# Antibody Fv variants against an Actinomycetes helix-turn-helix regulator

The target is a helix-turn-helix transcriptional regulator from Actinomycetes.

Target sequence: MPVSPDLSAPTVDLHTAADVLGIGRSTAYKLASAGDFPAKVIRAGRRYRVVSADLRRLISVDDAA

Starting Fv, numbered sequentially along each chain: VH: QVQLVQSGAEVKKPGSSVKVSCKASGGTFGEDAVSWVRQAPGQGLEWMGWIIASFDKINYAQKFQGRVIITADESSNTAYMELNSLKSEDTAVYYCAKDGELRDPYNPDDITYAMAIWGQGTMVTVSS VL: DIVLTQTPLSLPVSLGDQASISCRSSQSLLHSNGNTYLHWYLQKPGQSPKLLIYKVSNRASGVPDRFSGSGSGTDFTLKISRVEAEDLGVYFCSQDLNPNAPTFGAGTKLELK

Structure prediction before any mutation:
Amino acid sequence: MPVSPDLSAPTVDLHTAADVLGIGRSTAYKLASAGDFPAKVIRAGRRYRVVSADLRRLISVDDAA
Amino acid sequence: QVQLVQSGAEVKKPGSSVKVSCKASGGTFGEDAVSWVRQAPGQGLEWMGWIIASFDKINYAQKFQGRVIITADESSNTAYMELNSLKSEDTAVYYCAKDGELRDPYNPDDITYAMAIWGQGTMVTVSS
Amino acid sequence: DIVLTQTPLSLPVSLGDQASISCRSSQSLLHSNGNTYLHWYLQKPGQSPKLLIYKVSNRASGVPDRFSGSGSGTDFTLKISRVEAEDLGVYFCSQDLNPNAPTFGAGTKLELK
């Protein structure tokens, strides 16, 4: 049975965050690298990771609708 | 763990092109960058570019811009580097290197990525 | 591009010696996020480079504790407390402060006297 993404870790990879927010992968990378991603992003080498608490906050606002 | 296996040695004439392959086994590239790094005989390491296949993002070193083409095929877990207009000074071992995840054992939430996984190298010899 | 200058280029040692290798960067490798993006690789004869130290002082998995890294800003040092035969080879420092433009130092060859 498919489950919601696990956001309990402090950060998640950019693919996961993009999927959760409904953002295309190319757009997600562009936003993350420019500092414009909707949730807080941490640079980890050549990868960007998304702060889970920030992502959960955004999902919670969406669910309120 | 992921291993990178590169195509075999090549002997080329000046003005020709070479395409080196780098296949991941025991896993996929995921979101990781795959870099190409070369080493002329007795010399140091020179970064040529990287690709993040899952994001269609490619960056080239300025020195190689216009001569190098880096591609990847996610379905075959293979990255490629093509170097055009070969010169004798392009004689080198060409490595692919994938970023690997690095975690502090005392602080496992502190995650970084660096070129931790290297292919065995491909010797390319350019001679008239 | 950020230039990394290693000294010495050749370091002859006896087994059991302490060895010290310097890497100097043309600009600070400290990022606004608090990380310093300086790494060390060892290339043993006939082998691919192997990541040794990342972010100045963190040992990669399986790297013995006789290897230590230190430094900040533009000046960095790799130390080997007691050189063993398996430590011989070429040591490279590397930076990726800008992930789109990584560079390497020229290398330091650790070799027997």
């Amino acid at each position: 049975m498919p489950v919601s993404p696990d956001l309990s870790a402090p950060t998640v990879d950019l693919h996961t965050a993009a999927d959760v927010l409904g953002i295309g992968r190319s757009t997600a990378y562009k936003l993350a690298s420019a500092g414009d991603f909707p949730a807080k992003v941490i640079r980890a080498g050549r990868r960007y990771r998304v702060v889970s608490a920030d992502l959960r906050r955004l999902i919670s606002v969406d669910d309120a609708a | 763990q992921v291993q990178l296996v590169q195509s075999g040695a090549e002997v080329k004439k000046p003005g020709s092109s070479v395409k080196v392959s780098c296949k991941a086994s025991g896993g996929t590239f995921g979101e990781d960058a795959v870099s190409w790094v070369r080493q002329a005989p007795g010399q140091g390491l020179e970064w040529m570019g990287w690709i993040i296949a899952s994001f269609d993002k490619i960056n080239y070193a300025q020195k190689f811009q216009g001569r190098v083409i880096i591609t990847a095929d996610e379905s075959s877990n293979t990255a490629y580097m093509e170097l055009n207009s070969l010169k004798s000074e392009d004689t080198a071992v060409y490595y692919c290197a994938k970023d690997g995840e690095l975690r502090d054992p005392y602080n496992p939430d502190d995650i970084t990525y660096a070129m931790a996984i290297w292919g065995q190298g491909t010797m390319v010899t350019v001679s008239s | 591009d950020i230039v990394l200058t290693q000294t010495p280029l050749s370091l002859p040692v006896s087994l059991g010696d302490q060895a010290s290798i310097s890497c100097r960067s043309s600009q600070s490798l400290l990022h606004s996020n608090g990380n310093t993006y300086l790494h060390w690789y060892l290339q043993k004869p006939g082998q691919s480079p192997k990541l040794l130290i990342y972010k100045v002082s963190n040992r990669a998995s399986g790297v013995p504790d006789r290897f230590s890294g230190s430094g900040s800003g533009t000046d960095f040092t790799l130390k080997i407390s007691r050189v063993e035969a398996e430590d011989l080879g070429v040591y490279f420092c590397s930076q990726d402060l800008n992930p789109n433009a990584p560079t390497f130092g020229a290398g330091t060859k650790l070799e027997l006297k």

All structures and binding effects described here are computed, not measured.

## 1. Heavy-chain Gly30→Asp + light-chain Pro102→Leu

What do an added carboxylate in CDR-H1 and a leucine in CDR-L3 do?

Together they are predicted to strengthen binding, and this variant becomes the incumbent. Gly30 has no stable target contact, whereas Asp30 grazes target Arg47. Leu102, like the proline, only brushes target Arg46. Charge attraction may help, but neither replacement can be credited alone.

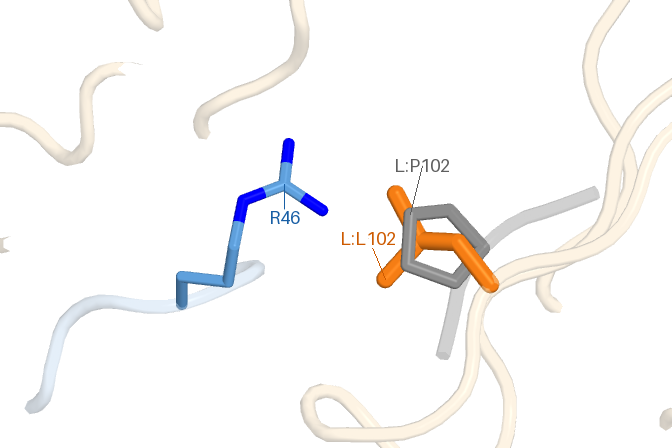
Light-chain Pro102→Leu beside target Arg46, with the old side chain gray, the new one orange and the target blue. These views use one predicted model apiece and draw its polar contacts as dashes; the discussion ignores those that don't recur across predictions.

## 2. Light-chain Pro99→Trp

How does a large aromatic residue fare in CDR-L3?

It is expected to reduce affinity, so the incumbent stays. Proline rests against target Arg43, and tryptophan also reaches Gly45. However, heavy-chain Glu31, Ser54 and Ile111 lose interactions with target Arg47, His15 and Arg49, respectively, suggesting that the bulky ring shifts the interface.

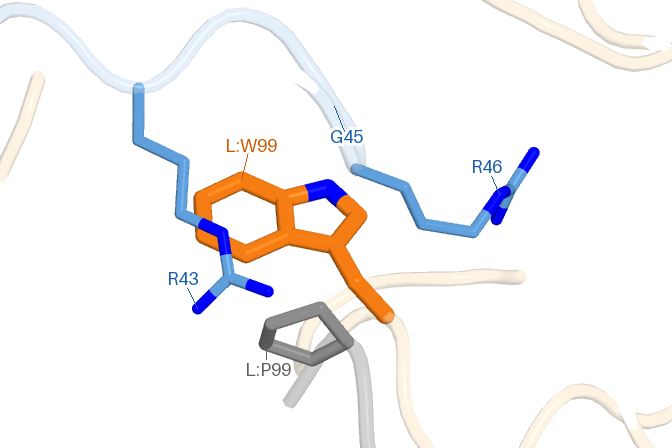
Light-chain Pro99→Trp with target Arg43, Gly45 and Arg46.

## 3. Heavy-chain Ile52→Lys

What happens when a hydrophobic CDR-H2 residue becomes positively charged?

Lysine is predicted to strengthen binding greatly and is carried forward. It keeps isoleucine's packing against target Tyr29 and adds hydrogen bonds to that tyrosine and the target Arg46 backbone. A long hydrocarbon stem with a hydrogen-bonding tip probably suits both jobs. Packing against Arg46 also passes from heavy-chain Ala33 and Trp50 to Asp99.

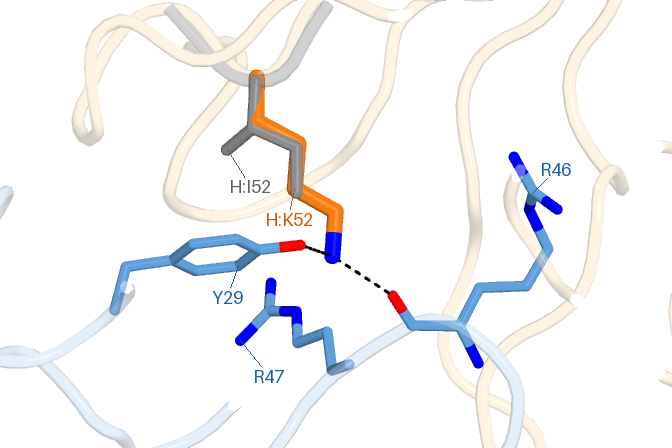
Heavy-chain Ile52→Lys with target Tyr29, Arg46 and Arg47.

## 4. Heavy-chain Ser35→Tyr

Does it matter how large a side chain carries this CDR-H1 hydroxyl?

Tyrosine is expected to reduce affinity sharply, and serine stays. Both hydrogen-bond to target Arg46. Tyrosine also packs against it, while light-chain Leu102 ceases to, so the ring may crowd the space around the arginine.

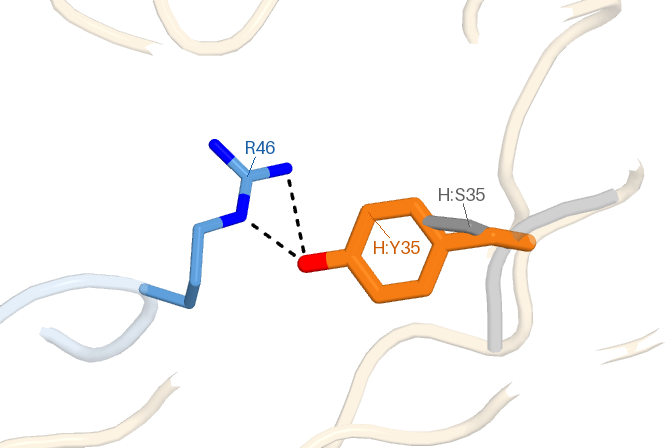
Heavy-chain Ser35→Tyr beside target Arg46.

## 5. Heavy-chain Asp99→Tyr

What follows from trading a CDR-H3 acid for an aromatic ring?

The trade is predicted to weaken binding severely and is dropped. Asp99 lies against target Arg46 and forms a salt bridge with it. The variant cannot be placed reliably on the target, but losing that charge pair is a plausible cause.

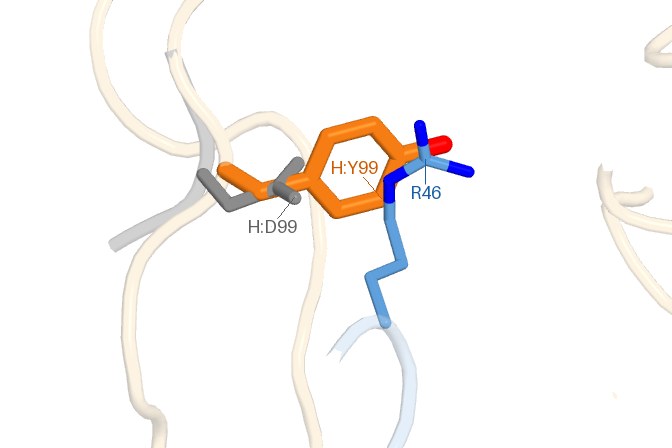
Heavy-chain Asp99→Tyr, overlaid on the incumbent's pose, beside target Arg46.

## 6. Heavy-chain Tyr113→Met + light-chain Leu102→Ile

How do a methionine in CDR-H3 and an isoleucine in CDR-L3 fare together?

The pair is expected to reduce affinity greatly, and neither is kept. Tyr113 packs against target Ala44 and Arg47, hydrogen-bonds to Arg49, and pairs its backbone with those of Ala44 and Arg46. Leu102 rests on target Arg46. The new contacts are uncertain, and the two effects cannot be separated.

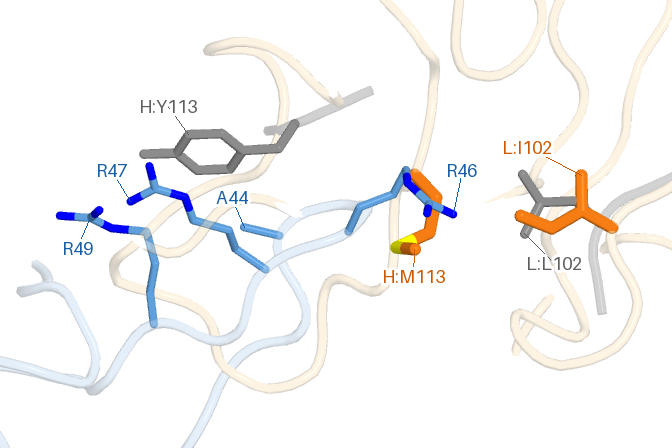
Heavy-chain Tyr113→Met + light-chain Leu102→Ile, overlaid on the incumbent's pose, with target Ala44, Arg46, Arg47 and Arg49.

## 7. Light-chain Pro99→Leu

What does a branched aliphatic side chain do at this position?

Leucine is predicted to strengthen binding and joins the incumbent. It extends proline's packing from target Arg43 to Arg46 and Tyr48, probably filling space without tryptophan's bulk. Light-chain Asp96 gains a salt bridge to target Arg43, although light-chain Tyr37 and heavy-chain Phe55 each lose a hydrogen bond.

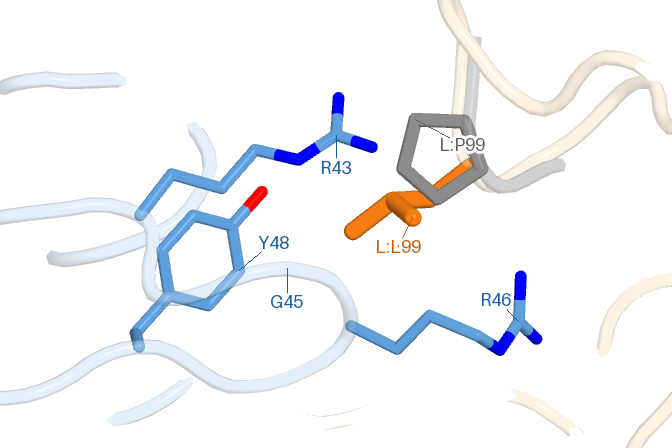
Light-chain Pro99→Leu with target Arg43, Gly45, Arg46 and Tyr48.

## 8. Heavy-chain Tyr113→Arg

What if this tyrosine gives way to another long hydrogen-bond donor?

Arginine is expected to reduce affinity steeply, so tyrosine remains. No dependable structure emerges for the complex. Because tyrosine contacts target Arg47 and Arg49, a positive charge may be repelled here, besides lacking the ring's packing.

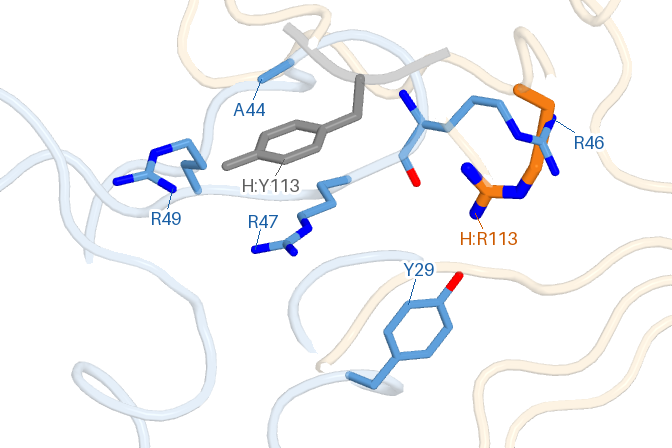
Heavy-chain Tyr113→Arg, overlaid on the incumbent's pose, with target Ala44, Arg46, Arg47 and Arg49.

## 9. Heavy-chain Ser35→Pro + Ser54→Ala

What comes of removing two hydroxyls?

This is predicted to weaken binding greatly, and both serines stay. In the incumbent, Ser35 only grazes target Arg46, while Ser54 hydrogen-bonds to target His15. The variant's placement is unresolved. Alanine may forfeit that bond, proline may distort the backbone, or both.

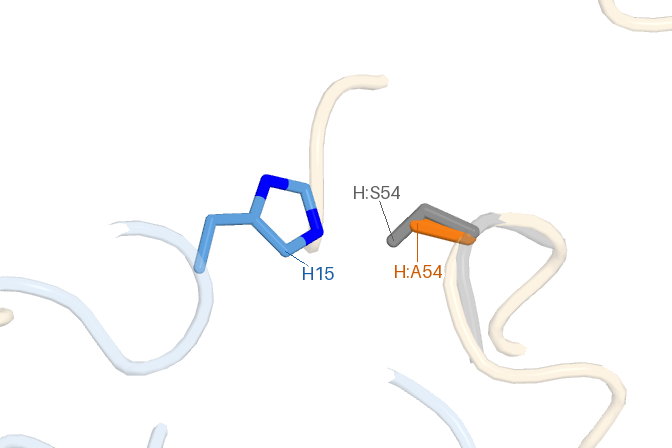
Heavy-chain Ser54→Ala, overlaid on the incumbent's pose, beside target His15.

## 10. Heavy-chain Tyr113→Ser

How does a hydroxyl fare here without the ring?

Serine is expected to reduce affinity drastically and is set aside. Its contacts cannot be modelled reliably, but it is probably too short to reach target Arg49 or cover Ala44 and Arg47 as tyrosine does.

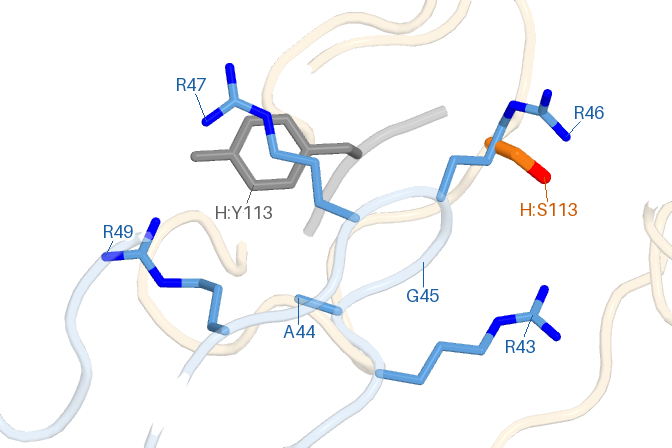
Heavy-chain Tyr113→Ser, overlaid on the incumbent's pose, with target Arg43 through Arg47 and Arg49.

## 11. Heavy-chain Glu31→Val

What is the effect of making this CDR-H1 acid hydrophobic?

Valine is predicted to weaken binding severely, leaving the incumbent unchanged. Although near the like charge of target Asp13, glutamate packs against Asp13, Leu14, His15 and Arg47 and hydrogen-bonds to the Leu14 and His15 backbone. Valine's placement is uncertain, but its side chain cannot form those bonds, which likely outweigh any repulsion.

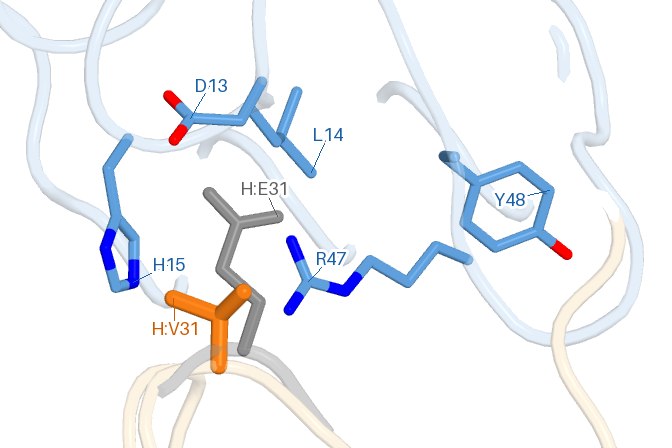
Heavy-chain Glu31→Val, overlaid on the incumbent's pose, with target Asp13, Leu14, His15 and Arg47.

## 12. Heavy-chain Asp30→Ser

What if the neighboring acid becomes neutral and polar?

Predicted affinity is essentially unchanged, and the incumbent keeps aspartate. Serine swaps a salt bridge with target Arg47 for a hydrogen bond and removes a negative charge near target Asp13. These effects may cancel.

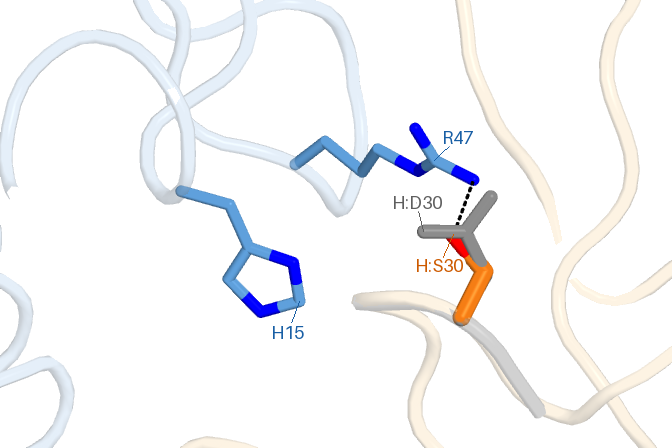
Heavy-chain Asp30→Ser with target His15 and Arg47.

## 13. Heavy-chain Asp99→Gln

How does an amide compare with this carboxylate?

Glutamine is expected to reduce affinity greatly and is not adopted. It yields no trustworthy pose and cannot reproduce the salt bridge to target Arg46. Taken with the tyrosine result, this suggests that the charge matters and polarity alone is insufficient.

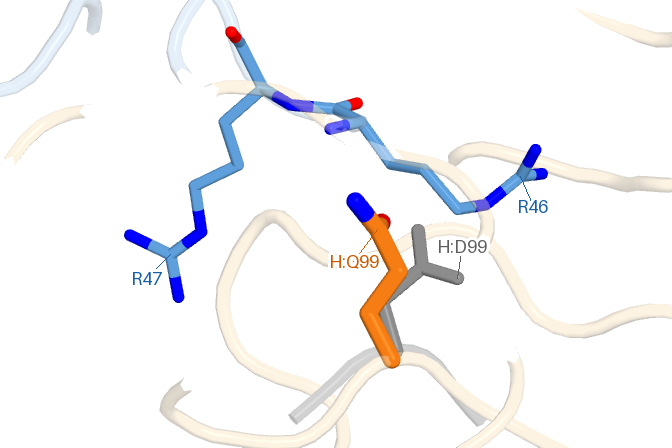
Heavy-chain Asp99→Gln, overlaid on the incumbent's pose, with target Arg46 and Arg47.

## 14. Heavy-chain Ala114→Lys

What does lysine do in place of a small CDR-H3 residue?

It is predicted to weaken binding sharply, so alanine stays. Alanine just brushes target Arg46. Lysine's contacts are unresolved, but it could bring both crowding and like charge to that arginine.

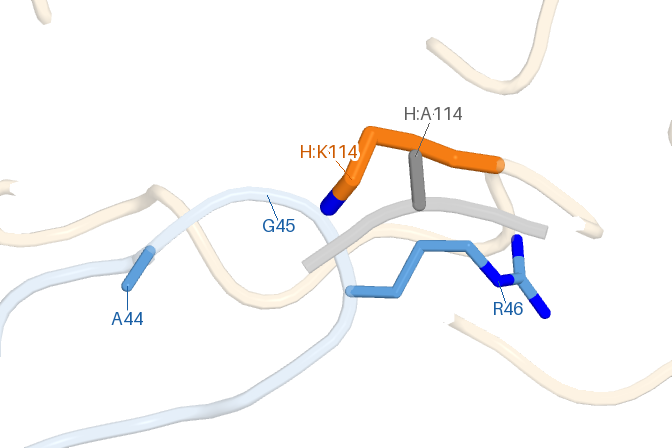
Heavy-chain Ala114→Lys, overlaid on the incumbent's pose, with target Ala44, Gly45 and Arg46.

## 15. Heavy-chain Ala33→Trp

What results from enlarging a CDR-H1 alanine?

The replacement is expected to reduce affinity greatly and is discarded. Alanine skims target Arg46, whereas tryptophan packs against it and hydrogen-bonds to its backbone. Yet heavy-chain Asp30 loses its salt bridge to target Arg47, and heavy-chain Glu31 its packing and hydrogen bond with target Leu14. The ring may displace its own loop.

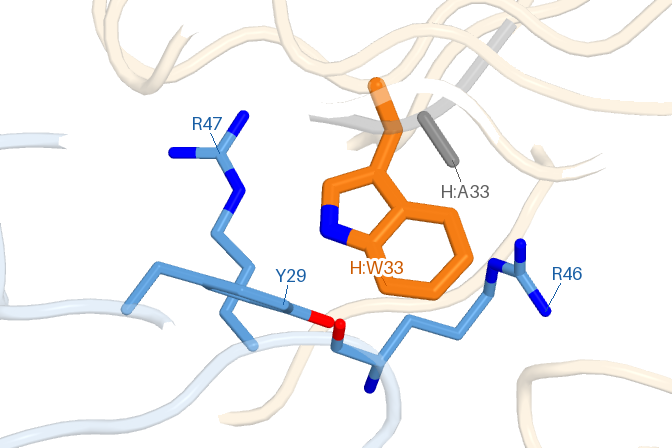
Heavy-chain Ala33→Trp with target Tyr29, Arg46 and Arg47.

## 16. Light-chain Leu97→Gly + Leu99→Gly

What happens when CDR-L3 sheds two side chains?

The change is predicted to weaken binding, and both leucines remain. Position 97 keeps its backbone hydrogen bond to target Arg43, but Gly99 gives up packing against target Arg43, Arg46 and Tyr48. Light-chain Asp96 loses both salt bridges, while the heavy chain gains hydrogen bonds. Lost packing or a looser loop may be responsible, though neither replacement is tested alone.

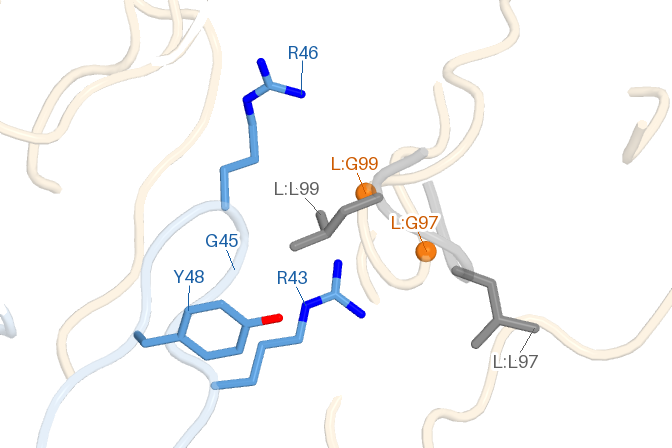
Light-chain Leu97→Gly + Leu99→Gly with target Arg43, Gly45, Arg46 and Tyr48.

## What this target wants from a binder

The best design carries heavy-chain Gly30→Asp + Ile52→Lys and light-chain Pro99→Leu + Pro102→Leu, together predicted to strengthen binding greatly over the start.

Final Fv: VH: QVQLVQSGAEVKKPGSSVKVSCKASGGTFDEDAVSWVRQAPGQGLEWMGWIKASFDKINYAQKFQGRVIITADESSNTAYMELNSLKSEDTAVYYCAKDGELRDPYNPDDITYAMAIWGQGTMVTVSS VL: DIVLTQTPLSLPVSLGDQASISCRSSQSLLHSNGNTYLHWYLQKPGQSPKLLIYKVSNRASGVPDRFSGSGSGTDFTLKISRVEAEDLGVYFCSQDLNLNALTFGAGTKLELK

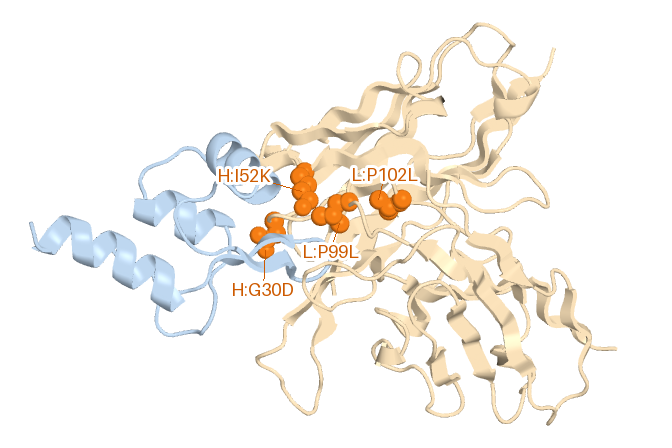
The final complex, with the target pale blue, the binder pale orange and side chains that differ from the start as orange spheres.

The predictions favor acids facing the target's arginines: heavy-chain Asp99 at Arg46 and, judging from contacts alone, heavy-chain Asp32 at Arg47 and light-chain Asp96 at Arg43 and Arg46. They also favor residues that both pack and hydrogen-bond, namely heavy-chain Glu31, Lys52 and Tyr113, and a medium aliphatic side chain at light-chain position 99. Heavy-chain position 30 accepts aspartate or serine.

They disfavor large rings at heavy-chain positions 33 and 35 or light-chain position 99, positive charge at heavy-chain positions 113 and 114, and paired glycines at light-chain positions 97 and 99. In these models, a new local contact is worth having only if it outweighs what it disturbs elsewhere.